The binder covers a mostly helical face of lysozyme g from Euteleostomi, where a patch of nonpolar side chains lies between a short loop and a cluster of charged residues.

Target sequence: MGSHEMAEELKHMNKYKSIIKRVGRNHGVAPSVIAGIISRETRAGTGAGLDNGWGDNGNAFGLMQVDKNYHRPRGRWDSEEHLSQATGILVDIIGSVQKKFPSWTEEQQLRGGLAAYNMGLDNVHSYSEVDKKTTGGDYSKDVLARAQFYKSNDY

Starting minibinder, 75 residues: PSYISFKELRSKRLRRLLRKAKKGELTEEQKEQLIIQYILLTNNVFYFYKHGDHELAEYFEKKFNKYFKKYLPSQ

The two are predicted to dock like this:
Amino acid sequence: MGSHEMAEELKHMNKYKSIIKRVGRNHGVAPSVIAGIISRETRAGTGAGLDNGWGDNGNAFGLMQVDKNYHRPRGRWDSEEHLSQATGILVDIIGSVQKKFPSWTEEQQLRGGLAAYNMGLDNVHSYSEVDKKTTGGDYSKDVLARAQFYKSNDY
Amino acid sequence: PSYISFKELRSKRLRRLLRKAKKGELTEEQKEQLIIQYILLTNNVFYFYKHGDHELAEYFEKKFNKYFKKYLPSQ
């Protein structure tokens, strides 16, 4: 059941594959993790809660659900400009986690940045509870699992 | 973004993960560890090409290519 849902999602994600790879190169971020976030946030744009690219009761925009309360959304909801903005936000948040927790390993800082993308930097307090306050309590873990799937499909 | 260190790239930990991946013997936790290492290595390659440090970019790309030949995607 889950593998059928991911195989169906892949068909939709493949529309964005070249854009995701270009954005990844331009920002220095692995395409598989960008795809993992798109998968978790909007299931490649097929999420039932989207209204003209808006989710979260109109607070989050686009394939990667950029928070309009902290950023002015750029471009169309499924565009390269949107993905570039959202990936830049991810890069900035990872950098902020590195500054907040300089003794964390690179692995821990990546994991923390993924969690903070969802819940905000202020909610990152310890590595052992890194996902506890994220949506579903599993955001970074689930993004990494989704990244495994997309890596295995040439992302 | 986060990056793989020279120390981790040469580690027994990574070599063990890659050997187990080739044999199809990774636990779910080890699969997570390996995808993280893959992401970090990919970030290094992109970073150094973007910033014009071609010698380091080629070094990490060679390691990336070496590990691709040994790490086969699950289908």

Nothing here was measured: structures and binding effects alike are computational predictions. Each step mutates the incumbent, the best binder so far. Mutated residues always belong to the binder, and the residues they touch belong to the target.

Q: Ser2, in the binder's opening loop, hydrogen-bonds to target Gln98 and the Glu106 backbone. Say whether Ser2Ile raises predicted binding.

A: It doesn't; it lowers it sharply. No reliable complex emerges. Isoleucine cannot make serine's side-chain hydrogen bonds, and its branching near the backbone may prevent it from packing well enough to compensate.

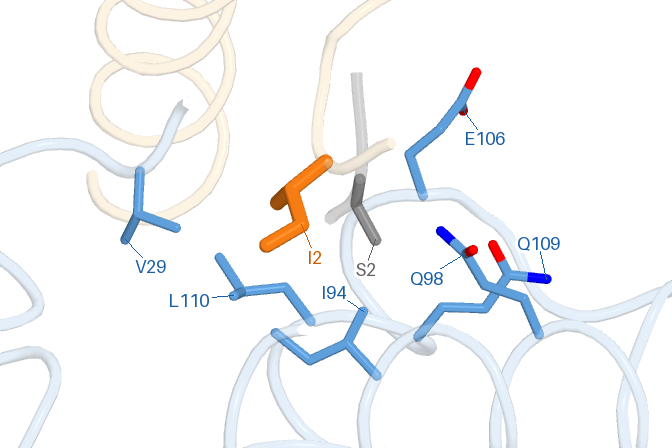
Ser2Ile near target Gln98 and Glu106, with the old side chain gray, the new one orange and target residues blue. Dashes in these pictures mark polar contacts in a single prediction; a bond that most other predictions lack is treated as absent in the text.

Q: In helix 3, Tyr38 rests on target Lys151, and Ile39 on Ala30, Val33 and Leu110; loop residue Tyr71 has no lasting partner. Does Tyr38Trp+Ile39Leu+Tyr71Asn compromise predicted binding relative to the incumbent?

A: Yes, it does. Trp38 loses Lys151, and Leu39 meets Val33 and Ala147. The binder shifts, gaining contact with target Arg25 but losing Ser2's bonds, perhaps because the reshaped helix sits differently.

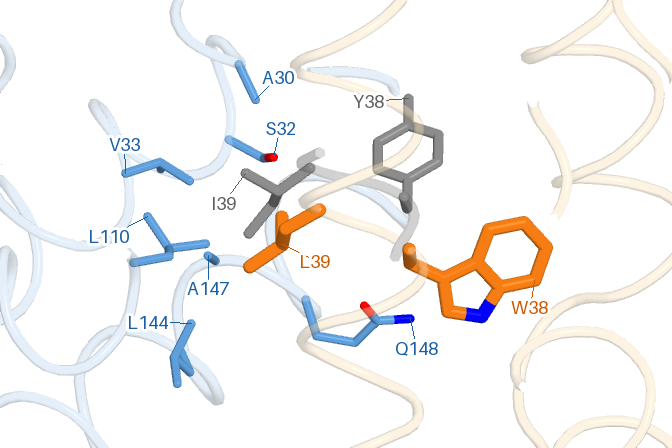
Tyr38Trp and Ile39Leu with target Ala30, Val33, Leu110 and Ala147.

Q: Gln37, in helix 3, hydrogen-bonds to target Glu107. How is Gln37Asn expected to fare against the incumbent?

A: Far worse. Asn37 keeps the bond, but binder Tyr3 loses target Glu106, and binder Ile35 trades Ala147 and Lys151 for Leu144. Bonding through a shorter side chain may tug the helix, though these contacts hardly explain so large a drop.

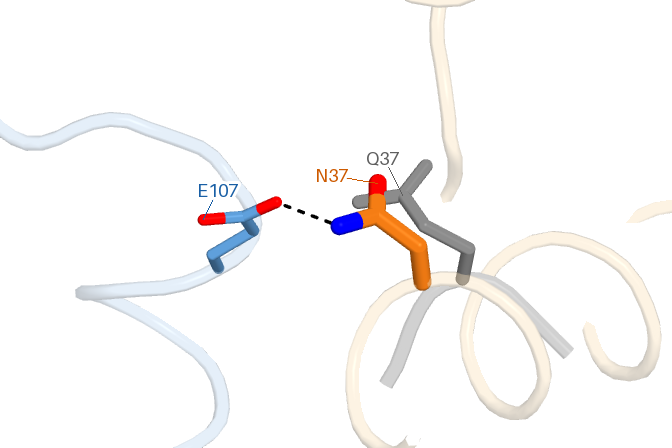
Gln37Asn beside target Glu107.

Q: In helix 3, Lys31 grazes target Gln148, Glu32 forms salt bridges with Arg111 and Lys141, and Ile35 lies against Ala147, Gln148 and Lys151. Will Lys31Glu+Glu32Lys+Ile35Val let the modelled binder engage more strongly?

A: No, far less strongly. Its placement becomes uncertain. Lys32 would face positive charges and valine offers less packing surface, but the mutations' effects cannot be separated.

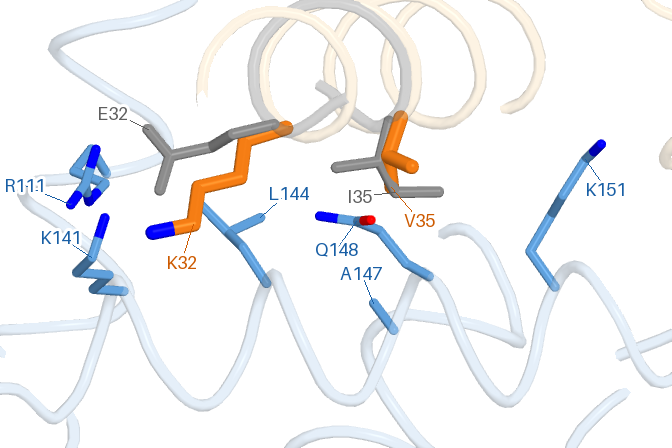
Glu32Lys and Ile35Val laid onto the incumbent's pose, near target Arg111, Lys141 and Gln148.

Q: Tyr38 leans on target Lys151. If Tyr38Thr were built, would it be expected to beat the incumbent?

A: Probably not; it would fall far short. No dependable binding mode appears. Threonine is probably too short to replace an aromatic ring lying along lysine's hydrocarbon chain.

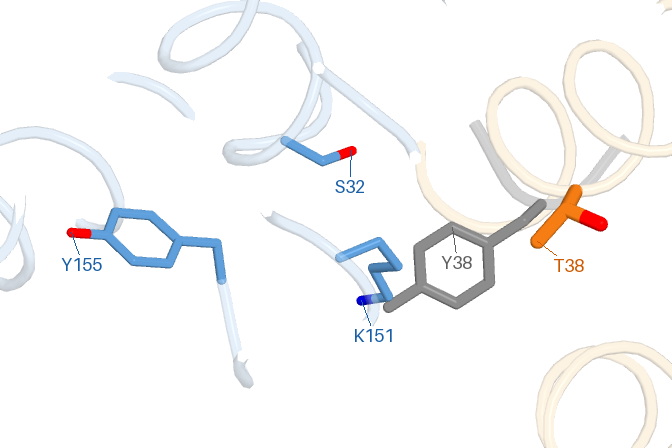
Tyr38Thr with target Ser32, Lys151 and Tyr155.

Q: Arg13, in helix 2, pairs with target Glu107, and Glu32 with Arg111 and Lys141; Lys50, in helix 3, bonds to the Asn26 backbone. Say whether Arg13Val+Glu32Val+Lys50Leu raises predicted binding.

A: It doesn't; it lowers it greatly. The binder finds no clear position, plausibly because nonpolar side chains remove several polar anchors at once.

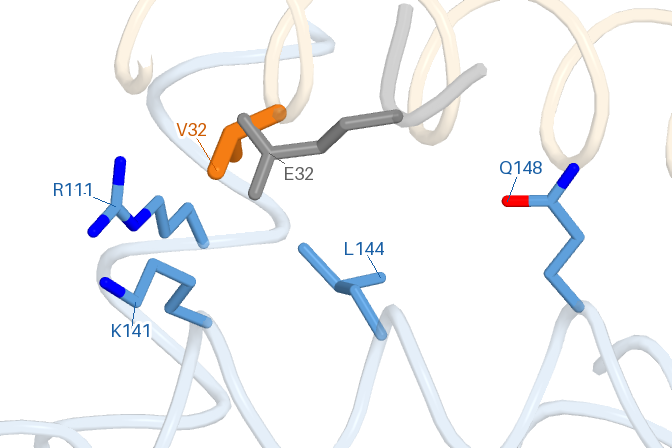
Glu32Val near target Arg111, Lys141 and Leu144.

Q: Gln37 bonds to target Glu107 and Asn43, also in helix 3, to the Ala30 backbone; Ser74, in the tail, brushes Ser152. Does Gln37Glu+Asn43Glu+Ser74Asn compromise computed binding?

A: Yes, severely. The model cannot place the binder with confidence. Glutamate lacks the amides' hydrogen-bond donors, and Glu37 may also repel target Glu107.

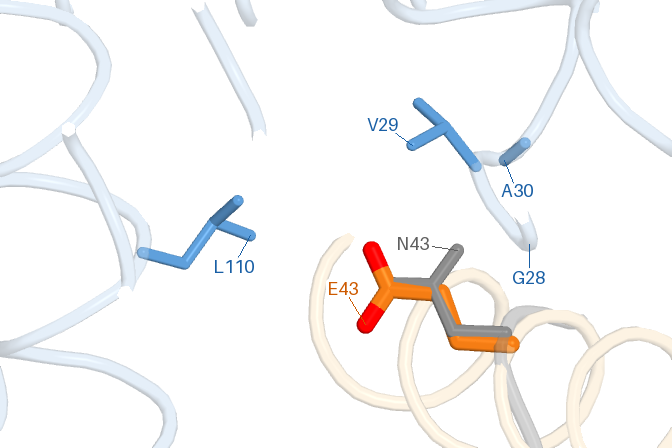
Asn43Glu laid onto the incumbent's pose, near target Val29 and Ala30.

Q: In helix 3, Thr42 touches target Ala30, while Phe46 covers Gly24, Arg25, Gly28, Val29 and Pro31; tail residue Pro73 skims Ser152. How does Thr42Ser+Phe46Lys+Pro73Ala fare in the prediction?

A: Far worse than the incumbent. No convincing interface forms. One suspect is Lys46, which would put a positive charge on a backbone-rich patch beside target Arg25.

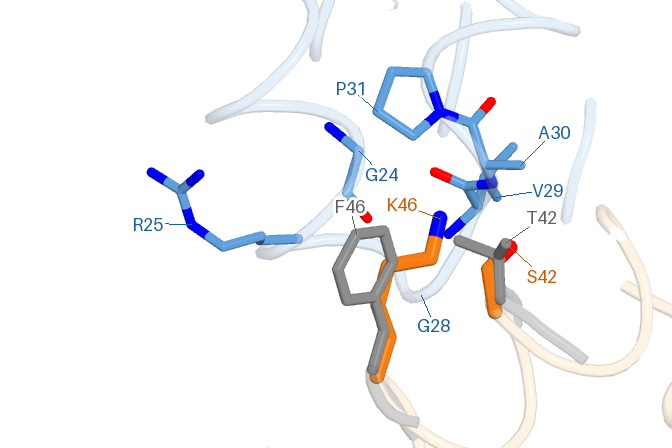
Thr42Ser and Phe46Lys laid onto the incumbent's pose, near target Arg25, Ala30 and Pro31.

Q: Pro1 bonds through its backbone to target Gln98, Arg13 pairs with Glu107, and Glu32 with Arg111 and Lys141. Will Pro1Trp+Arg13His+Glu32Ala let the modelled binder engage more strongly?

A: No, much less strongly. The bound arrangement is unresolved. Giving up salt bridges from both helices may be responsible, as may the bulky tryptophan.

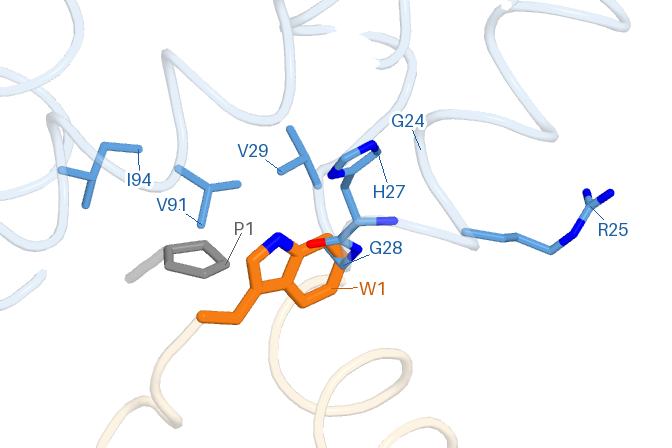
Pro1Trp laid onto the incumbent's pose, with target His27, Val91 and Ile94.

Q: Ser2 bonds to target Gln98 and Glu106, Lys31 just reaches Gln148, and Phe64, in helix 4, has no regular partner. If built, would Ser2Leu+Lys31Arg+Phe64Leu be expected to beat the incumbent?

A: Most likely, yes, and it becomes the incumbent. Leu2 nestles among target Ile94, Gln98, Gln109 and Leu110, while Arg31 and Leu64 add no contacts. Leucine branches farther from the backbone than isoleucine, which may let its packing repay the lost hydrogen bonds, although its contribution is not isolated.

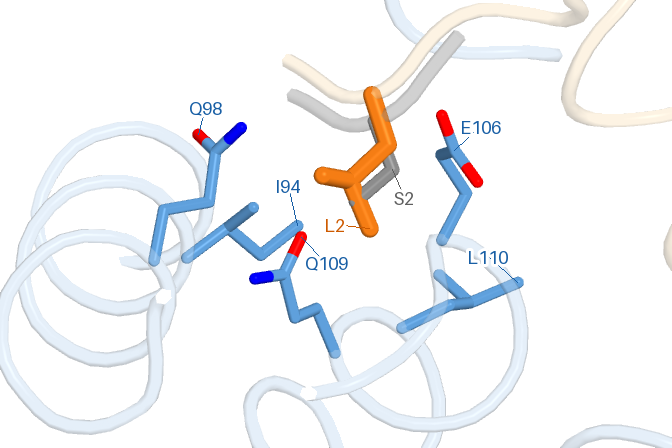
Ser2Leu among target Ile94, Gln98, Gln109 and Leu110.

Q: Phe60, in helix 4, makes no lasting contact with the target. Say whether Phe60Lys raises predicted binding.

A: It does, and the mutation is kept. Lys60 also stays clear of the target, but the opening loop rearranges: Pro1 bonds to target Gln98, Ile4 meets Glu106, and Leu2 exchanges Gln98, Gln109 and Leu110 for Val91. The effect seems indirect, and the contacts do not reveal its cause.

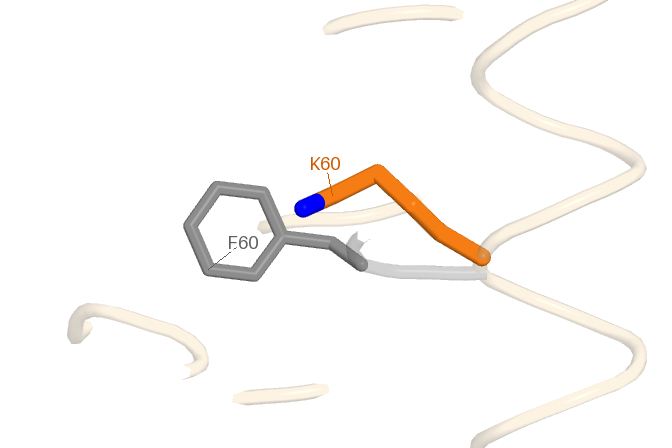
Phe60Lys, with no target residue close enough to draw.

Q: Gln37 still hydrogen-bonds to target Glu107. Does Gln37Leu compromise predicted binding?

A: No, it roughly matches the incumbent, which stays. Leu37 lies against Glu107, and binder Leu2 moves back toward Gln109 and Leu110. Packing can apparently replace this hydrogen bond; given the asparagine result, fit may matter more than polarity.

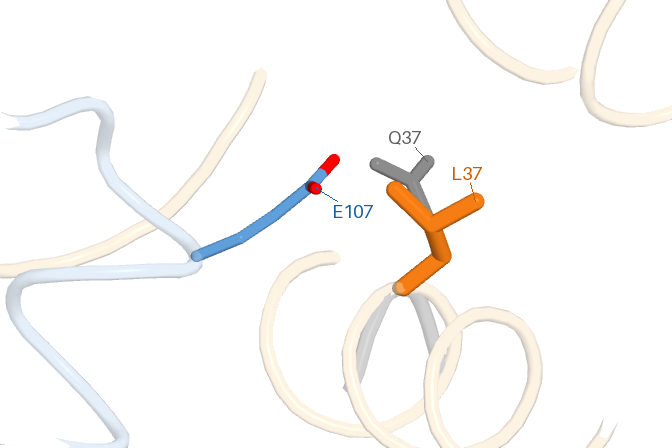
Gln37Leu beside target Glu107.

Q: Glu32 forms salt bridges with target Arg111 and Lys141. How is Glu32Ile expected to fare against the incumbent?

A: About equally, so it is not kept. Ile32 settles against target Leu144 and Ala145, and this nonpolar contact may offset the lost bridges. The earlier setbacks involving Glu32 therefore need not stem from losing those bridges alone.

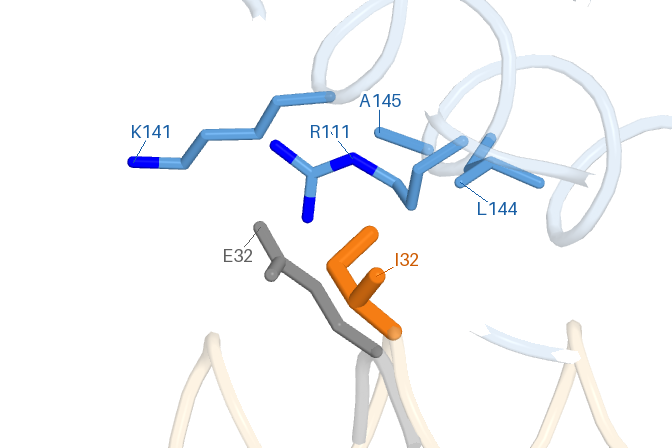
Glu32Ile with target Arg111, Lys141, Leu144 and Ala145.

Q: Thr42 touches target Ala30, Phe46 covers Gly24, Arg25, Gly28 and Pro31, and Tyr71 has no stable partner. Will Thr42Ser+Phe46Met+Tyr71Phe let the modelled binder engage more strongly?

A: Yes, more strongly, and all three carry forward. Ser42 keeps Ala30, Met46 adds Val29 to phenylalanine's contacts, and Phe71 remains unengaged; binder Leu2 also picks up Gln98, Glu106 and Gln109. Flexible, uncharged methionine may mould to the target loop. Ser42 also appeared alongside Lys46, so it probably did not cause that loss by itself.

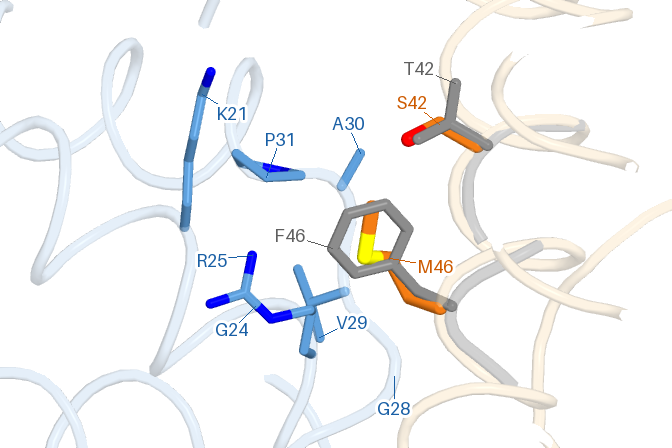
Thr42Ser and Phe46Met near target Arg25, Val29, Ala30 and Pro31.

Q: Glu28, early in helix 3, forms a salt bridge with target Lys141. If built, would Glu28Met be expected to beat the incumbent?

A: Probably not; they would be about even, and Glu28 stays. Met28 finds no consistent partner, suggesting that the bridge adds little, as is common for ion pairs exposed to water.

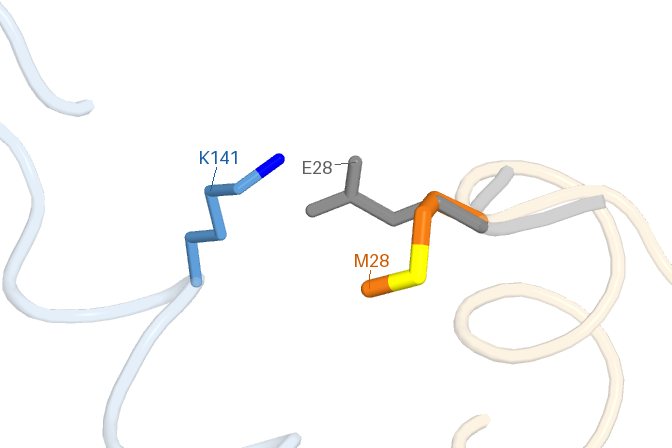
Glu28Met beside target Lys141.

Q: Pro1 bonds to target Gln98, Tyr3 grazes Glu106, and Ile36, in helix 3, contacts Glu107, Leu110 and Leu144. Say whether Pro1Lys+Tyr3Phe+Ile36Ala raises predicted binding.

A: It doesn't; predicted binding is essentially flat, and the incumbent stands. Lys1 keeps the backbone bond, Phe3 holds no contact, and Ala36 touches only Glu107. New packing by binder Glu32 on Lys141 and Gln37 on Glu107 may compensate.

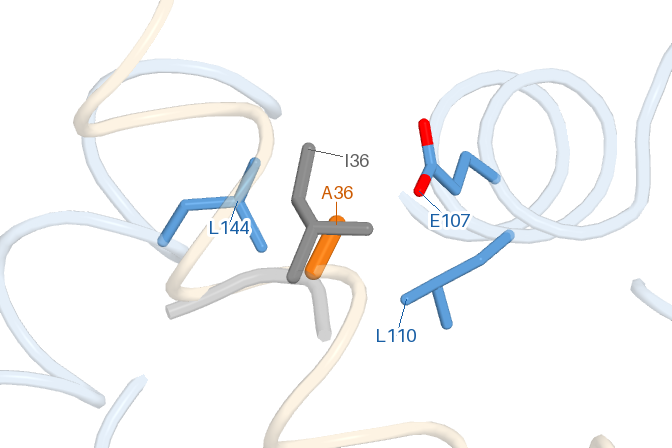
Ile36Ala with target Glu107, Leu110 and Leu144.

The best design carries Ser2Leu+Lys31Arg+Thr42Ser+Phe46Met+Phe60Lys+Phe64Leu+Tyr71Phe. It is predicted to bind far better than the starting design, through a confidently modelled interface.

Final sequence: PLYISFKELRSKRLRRLLRKAKKGELTEEQREQLIIQYILLSNNVMYFYKHGDHELAEYKEKKLNKYFKKFLPSQ

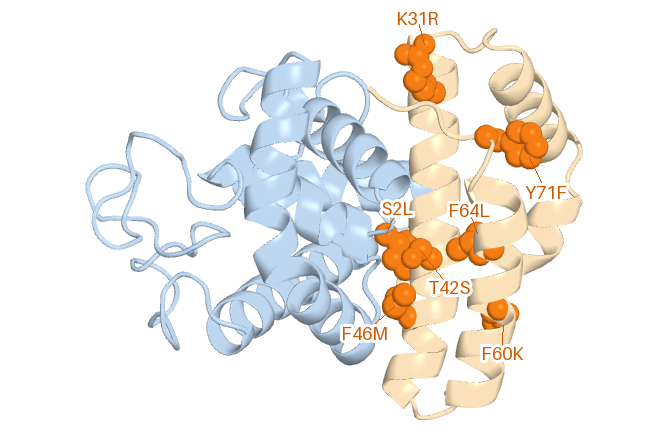
The final complex, with the target pale blue, the binder pale orange and side chains that differ from the start as orange spheres.

Against this target, the predictions favor an interface carried by binder helix 3. Its nonpolar Ile35, Ile36, Ile39 and Leu40 cover the patch around target Val33, Leu110 and Leu144, although position 36 can shrink in at least one combination. Tyr38 rests on target Lys151, the Asn43 amide bonds to the Ala30 backbone, and a small residue at 42 and a sizeable nonpolar one at 46 cover the target loop. Beyond that helix, the favored design has leucine at position 2 beside target Ile94, Arg13 paired with target Glu107, and lysine at position 60, away from the interface.

Binder positions 32 and 37 accept either their original polar side chains or suitable nonpolar ones, and the salt bridge at 28 appears dispensable. The predictions argue against isoleucine at 2, asparagine at 37 and threonine at 38. Less directly, since the mutations came in groups, they disfavor lysine at 32 or 46, glutamate at 37 and 43, and removing several polar anchors together.